Substitutions in a minibinder against the AbiEi antitoxin

The target is the AbiEi antitoxin of a type IV toxin-antitoxin system from Mucilaginibacter, or possibly one domain of it. Its binding site spreads over helices, strands and loops, and is rich in lysine and arginine.

Target sequence: MNSTHQLIANKISRLAAGELAFPTDFRGMGSEDAIKMSLSRHTKENRLERLGHGVYLKAGKTAKIPAPETVAMAIARKDRVRIRPDGQLALFQLGLIESRPDELIYLTDGEPRSIKIGEQRLIFKSTTAKKLSLSDTTSGLLVLALDELGKDKVTDKLLAQITDKLSAIDKNKWTKDLQLASGWIYNLLHKLYQQTAK

Starting binder, 82 residues: DDDDALDDLLDGASPPFLAAVFGQDDEAYDAFRRQVAAATGIDEDNEDILDDRIEDLLRRFARRLADDDDEDARSFFRRFEQ

One part of the target's site includes the helical residues K36, M37, S40 and K44, the strand residues R50 and Y56, and H53 in a loop. The other lies mostly on strands and includes R113 to K116, R121, I123 and K125.

All structures and effects on binding described here are computed, so they are plausible estimates and not measurements. Each variant is made from, and compared with, the best design so far, called the reference.

1. Here is what D48→Q is predicted to do to this binder: it lowers affinity sharply. In the reference, D48 sits on binder helix 4, where it forms a salt bridge with target R50, hydrogen bonds to target Y56 and the backbone of G54, and lies against K36 and Y56. The variant has no reliable bound pose, so its contacts cannot be read. Glutamine is neutral and longer than aspartate, which probably disturbs both the charge pairing and the hydrogen-bond geometry. D48 stays.

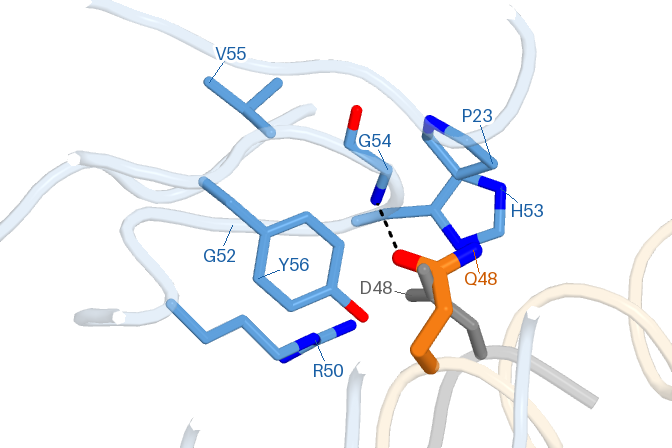
D48→Q, with the old side chain in gray, the new one in orange, and target residues including R50, H53, G54 and Y56 in blue. Dashes in these pictures mark polar contacts in a single prediction; only those that persist from model to model count as bonds in the text.

2. When D48→W is applied, predicted binding to the target weakens greatly. Again the binder cannot be placed with confidence. Tryptophan offers no negative charge to target R50, and its large ring system is unlikely to fit where aspartate meets target K36 and Y56. The starting design remains the reference.

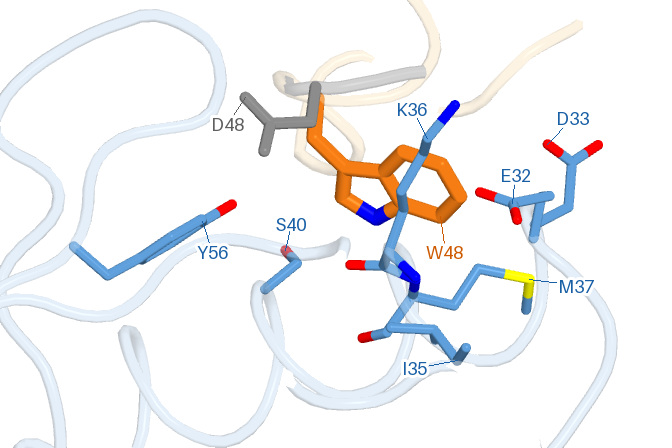
D48→W laid onto the earlier design's pose, near target K36, M37, S40 and Y56.

3. With N46→Y in place, predicted binding rises. N46, in the binder loop just before helix 4, only grazes target M37 and S40, whereas tyrosine rests against both. An aromatic ring is a good partner for methionine and plausibly covers surface that the short amide leaves open. Contacts gained elsewhere may also help: the backbone of binder G23 hydrogen bonds to target R121, and binder Q24 hydrogen bonds to the backbone of target S114 and touches I115. This variant becomes the reference.

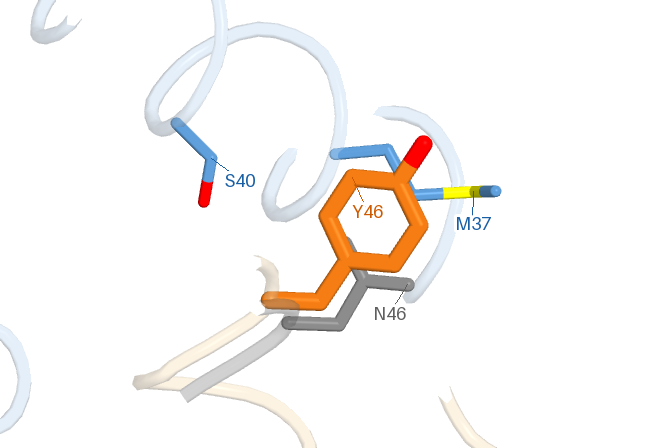
N46→Y beside target M37 and S40.

4. D52→E, when placed in the reference, shifts predicted binding very unfavorably. D52, on binder helix 4, forms a salt bridge with target K36 and hydrogen bonds to target H53 through both backbone and side chain. Glutamate keeps the salt bridge, but loses the bonds to H53 and brings its negative charge near target D33.

Elsewhere, binder Q24, E55 and R59 lose contacts with target I115, H53 and E111, respectively, while binder D26 and D48 gain packing against target K116 and H53. Since the charge is unchanged, the likely problem is that the extra methylene puts it in the wrong place. D52 stays.

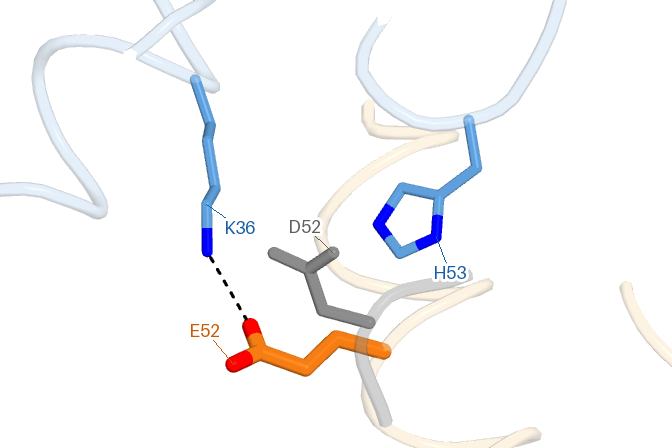
D52→E beside target K36 and H53.

5. Here is what D48→Y does to the computed affinity: it lowers it steeply, and no dependable pose emerges. Tyrosine can hydrogen bond, but its hydroxyl lies far beyond where the aspartate meets target G54 and Y56, and it cannot form the salt bridge with R50. Glutamine, tryptophan and tyrosine all remove the charge and add size, so these variants cannot separate the two effects. The reference is unchanged.

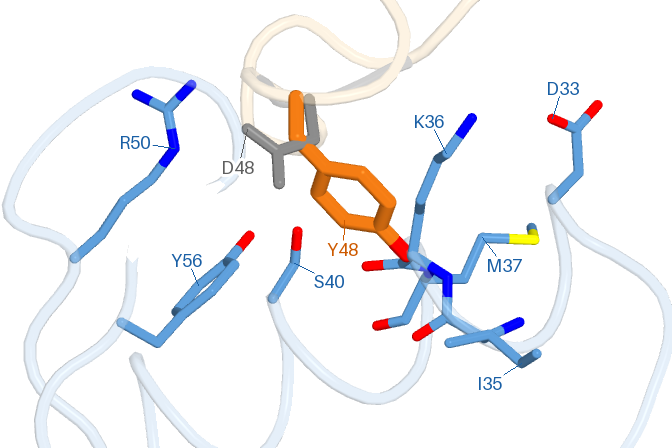
D48→Y laid onto the earlier design's pose, near target K36, M37, R50 and Y56.

6. When Q24→I is applied, binding is expected to weaken. From a binder loop, Q24 hydrogen bonds to the backbone of target S114 and K116 and lies against I115 and K116. Isoleucine makes no lasting contact with the target. Exposed strand backbone suits a polar partner, and the loss of the amide probably explains the result. Binder R59 also loses its salt bridge with target E111, and new packing of binder R79 and Q82 against target I123 and S126 apparently does not compensate. Q24 stays.

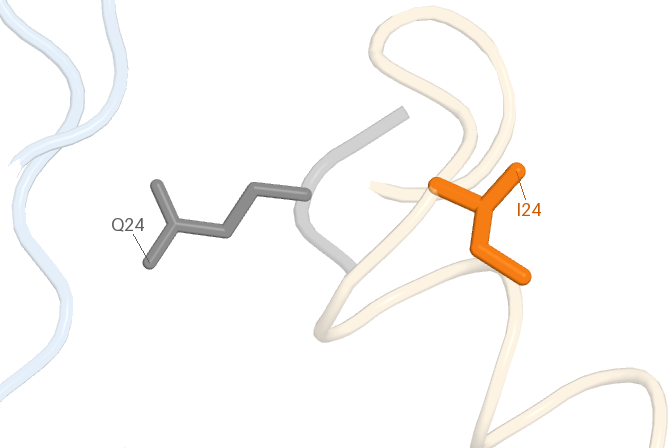
Q24→I, with the old binder laid onto the new pose and no target residue near enough to draw.

7. With E47→I in place, modelled binding falls a long way. E47, on binder helix 4, lies along target R50 and forms a salt bridge with it. The isoleucine variant yields no trustworthy complex to inspect. Binder D48 and D51 also pair with R50 in the starting design, but the result suggests that these neighbors cannot make up for replacing E47 with a branched hydrocarbon. E47 is retained.

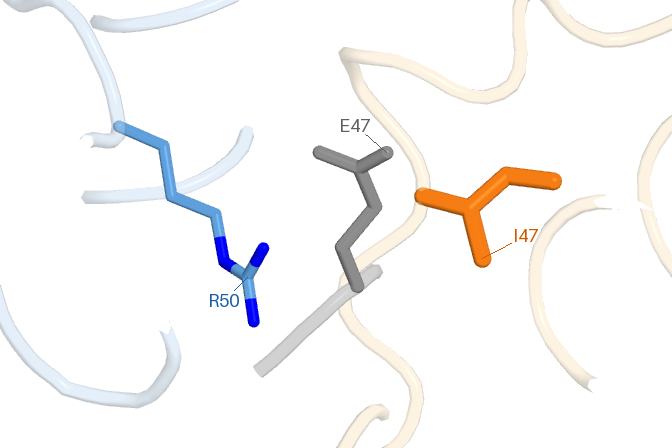
E47→I beside target R50.

8. Placing D52→Y in the reference causes a large unfavorable shift in predicted binding. The bound pose becomes uncertain, so only the old contacts offer an explanation. Tyrosine cannot form the salt bridge with target K36 and is probably too long to reproduce the hydrogen bonding to H53. Together with the glutamate variant, this points to a need for a short acidic side chain. The reference keeps D52.

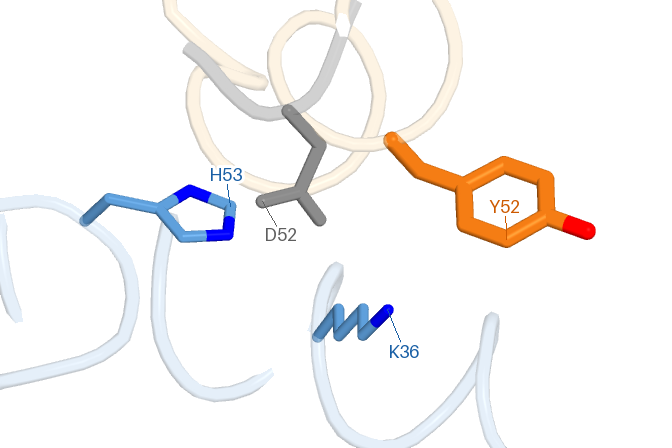
D52→Y beside target K36 and H53.

9. Here is what R74→Y is expected to do to this binder: it raises affinity. R74, on binder helix 5, has no stable contact with the target, while tyrosine settles against target I123 and K125. Its ring suits both the isoleucine and the hydrocarbon stem of the lysine, and removing a positive charge near a basic surface may help too.

Elsewhere, binder F22 gains packing and a backbone hydrogen bond with target S114. Binder Q24 loses its bond to the backbone of target K116, and binder R59 comes near the similarly charged target R113, but the gains seem to outweigh these costs. The new reference carries N46→Y + R74→Y.

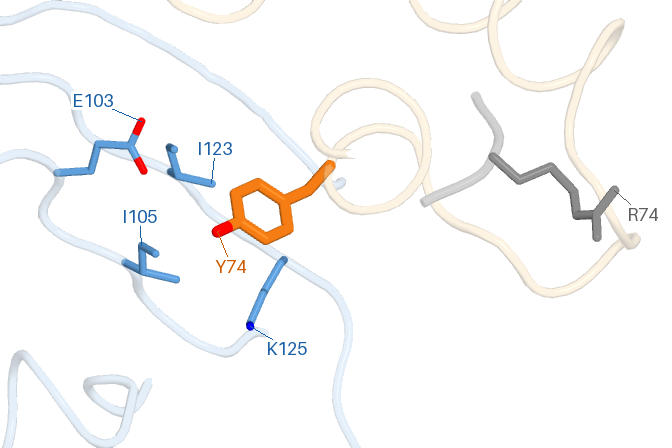
R74→Y, with the old binder laid onto the new pose, near target E103, I105, I123 and K125.

10. When D25→E is applied, predicted binding persists essentially unchanged. D25, in a binder loop, makes no consistent contact with the target, and the longer glutamate only brushes target R121. Binder R53 gains a salt bridge with target D33, and binder R59 is no longer close to target R113, without a clear net benefit. Position 25 appears to lie at the rim of the interface, where either acid serves. The substitution is not carried forward.

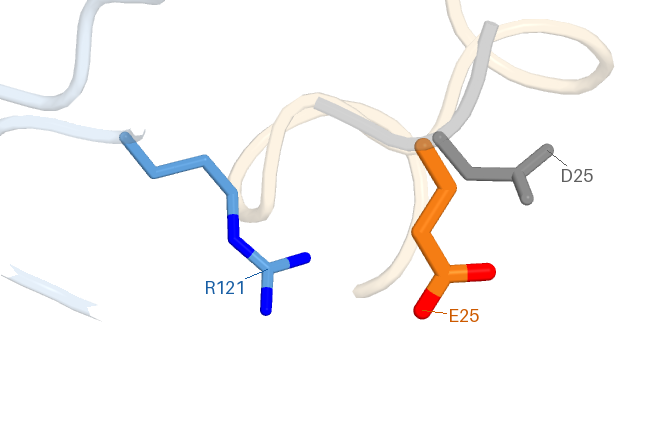
D25→E beside target R121.

11. With I49→V in place, computed binding stays about level. I49, on binder helix 4, contacts target D33, K36 and M37, of which the smaller valine keeps only M37. Meanwhile, binder D48 and D52 gain packing against target H53 and K36, and binder R53 pairs with target D33. These gains may offset the loss, or the missing methyl group may simply contribute little. The reference keeps I49.

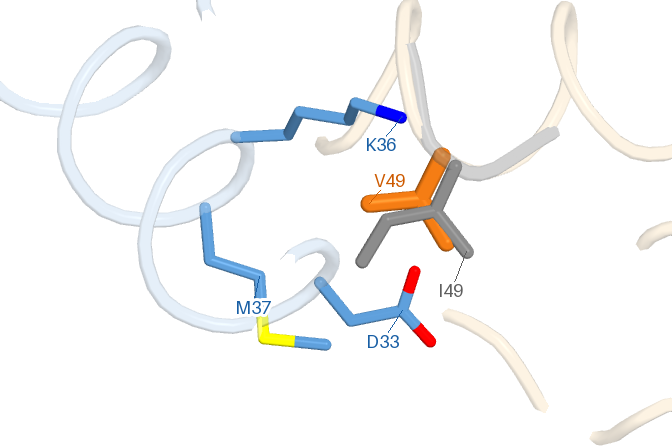
I49→V beside target D33, K36 and M37.

12. D45→E, when placed in the reference, leaves predicted binding about where it was. In its binder loop, D45 hydrogen bonds through its backbone to target S40, and both lies against target K44 and forms a salt bridge with it. Glutamate gives up the packing but preserves the polar contacts. A loop facing a flexible lysine can probably absorb the extra length, in contrast to the same exchange at binder position 52. D45 stays.

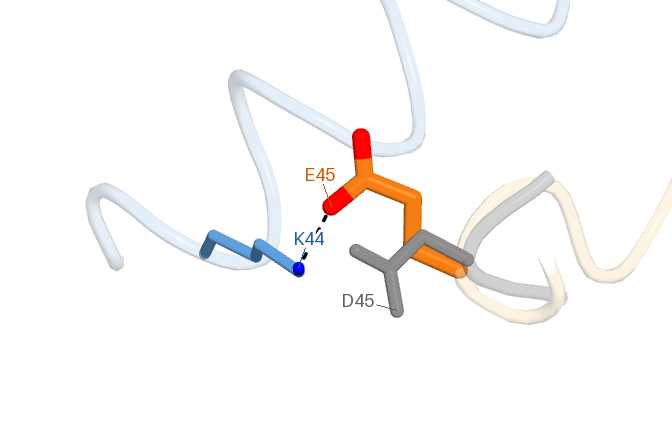
D45→E beside target K44.

13. Here is what G23→F does to the predicted affinity: it raises it. G23, at the end of binder helix 2, offers only a backbone hydrogen bond to target R121. Phenylalanine keeps that bond and adds a ring against target I123, which binder Y74 also touches. Fuller burial of this hydrophobic residue is the likely benefit.

Binder F22 shifts its packing from target S114 to R113, while binder R59 loses both a hydrogen bond to the backbone of target P112 and its closeness to R113. F23 joins Y46 and Y74 in the reference.

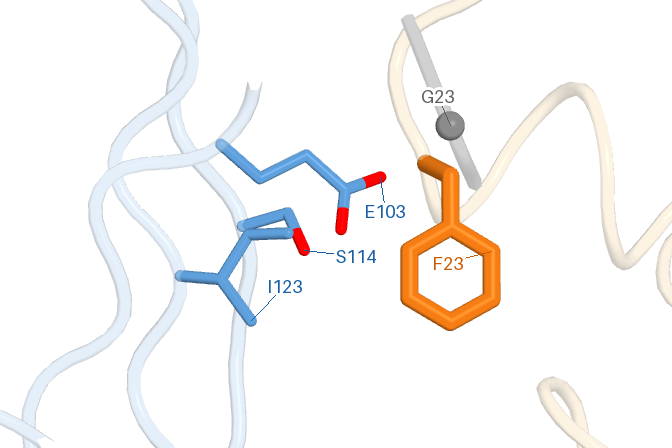
G23→F near target E103, S114 and I123.

14. When D72→L is applied, the modelled hold on the target weakens. D72, in the binder loop before helix 5, rests against target P112 and S126 and hydrogen bonds to both the side chain and backbone of S126. Leucine keeps no steady contact, and binder E55 also loses its packing against target R113. A nonpolar side chain cannot accept the serine's hydrogen bonds, which probably accounts for the decline. D72 stays.

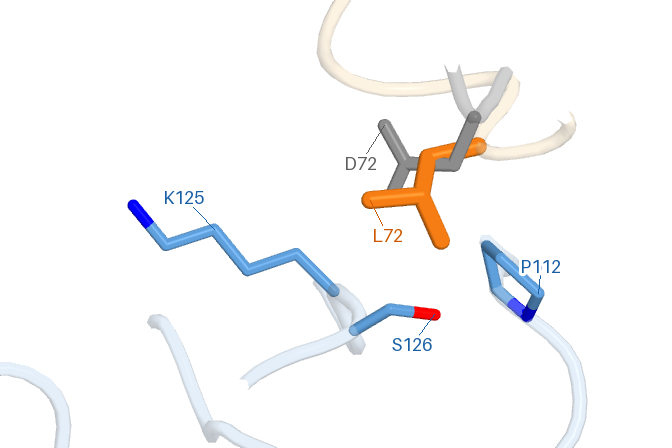
D72→L near target P112, K125 and S126.

15. With R33→Y in place, predicted binding stays roughly level. R33, on binder helix 3, holds its positive charge near target R50. Tyrosine removes that possible repulsion but finds no lasting partner, and binder R59 again approaches the positive target R113. The contacts do not settle whether the original repulsion is minor or the changes cancel. The reference keeps R33.

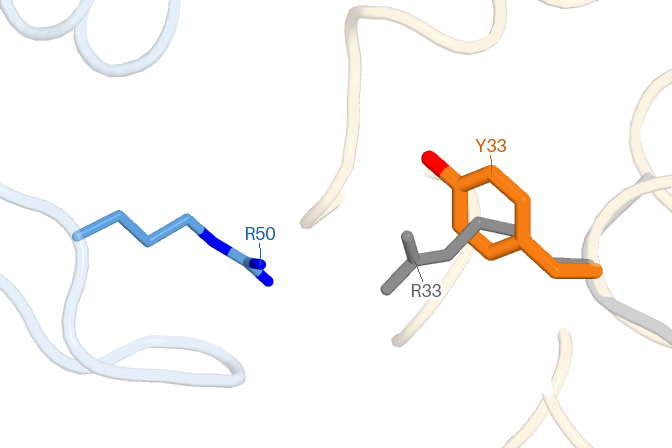
R33→Y near target R50.

The best design overall is variant 13, which carries G23→F + N46→Y + R74→Y. It is predicted to bind far better than the starting design, and its interface is modelled with confidence.

Final sequence: DDDDALDDLLDGASPPFLAAVFFQDDEAYDAFRRQVAAATGIDEDYEDILDDRIEDLLRRFARRLADDDDEDAYSFFRRFEQ

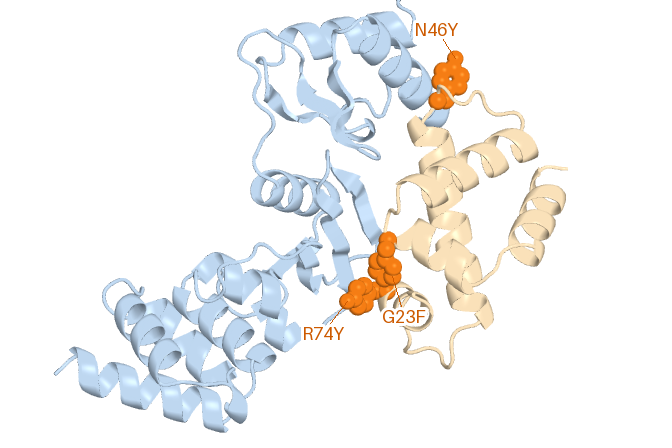
The whole final complex, with the target in pale blue, the binder in pale orange, and the side chains from G23→F + N46→Y + R74→Y as orange spheres.

Against this target, the predictions favor a precisely placed acidic face on binder helix 4. Binder E47 and D48 pair with target R50, D48 also hydrogen bonds to target G54 and Y56, and binder D52 engages target K36 and H53. They also favor polar side chains at binder Q24, facing the target backbone around S114, and at binder D72, facing target S126.

Around these anchors, the predicted gains come from aromatic rings at positions whose side chains previously offered little or no contact: binder Y46 against target M37 and S40, binder Y74 against target I123 and K125, and binder F23 against target I123. Conservative substitutions at binder positions 25, 45 and 49, and tyrosine at 33, appear tolerated without benefit. The predictions argue against larger neutral residues at 48, against lengthening 52 even with its charge preserved, and against aliphatic replacements for the polar side chains at 24, 47 and 72.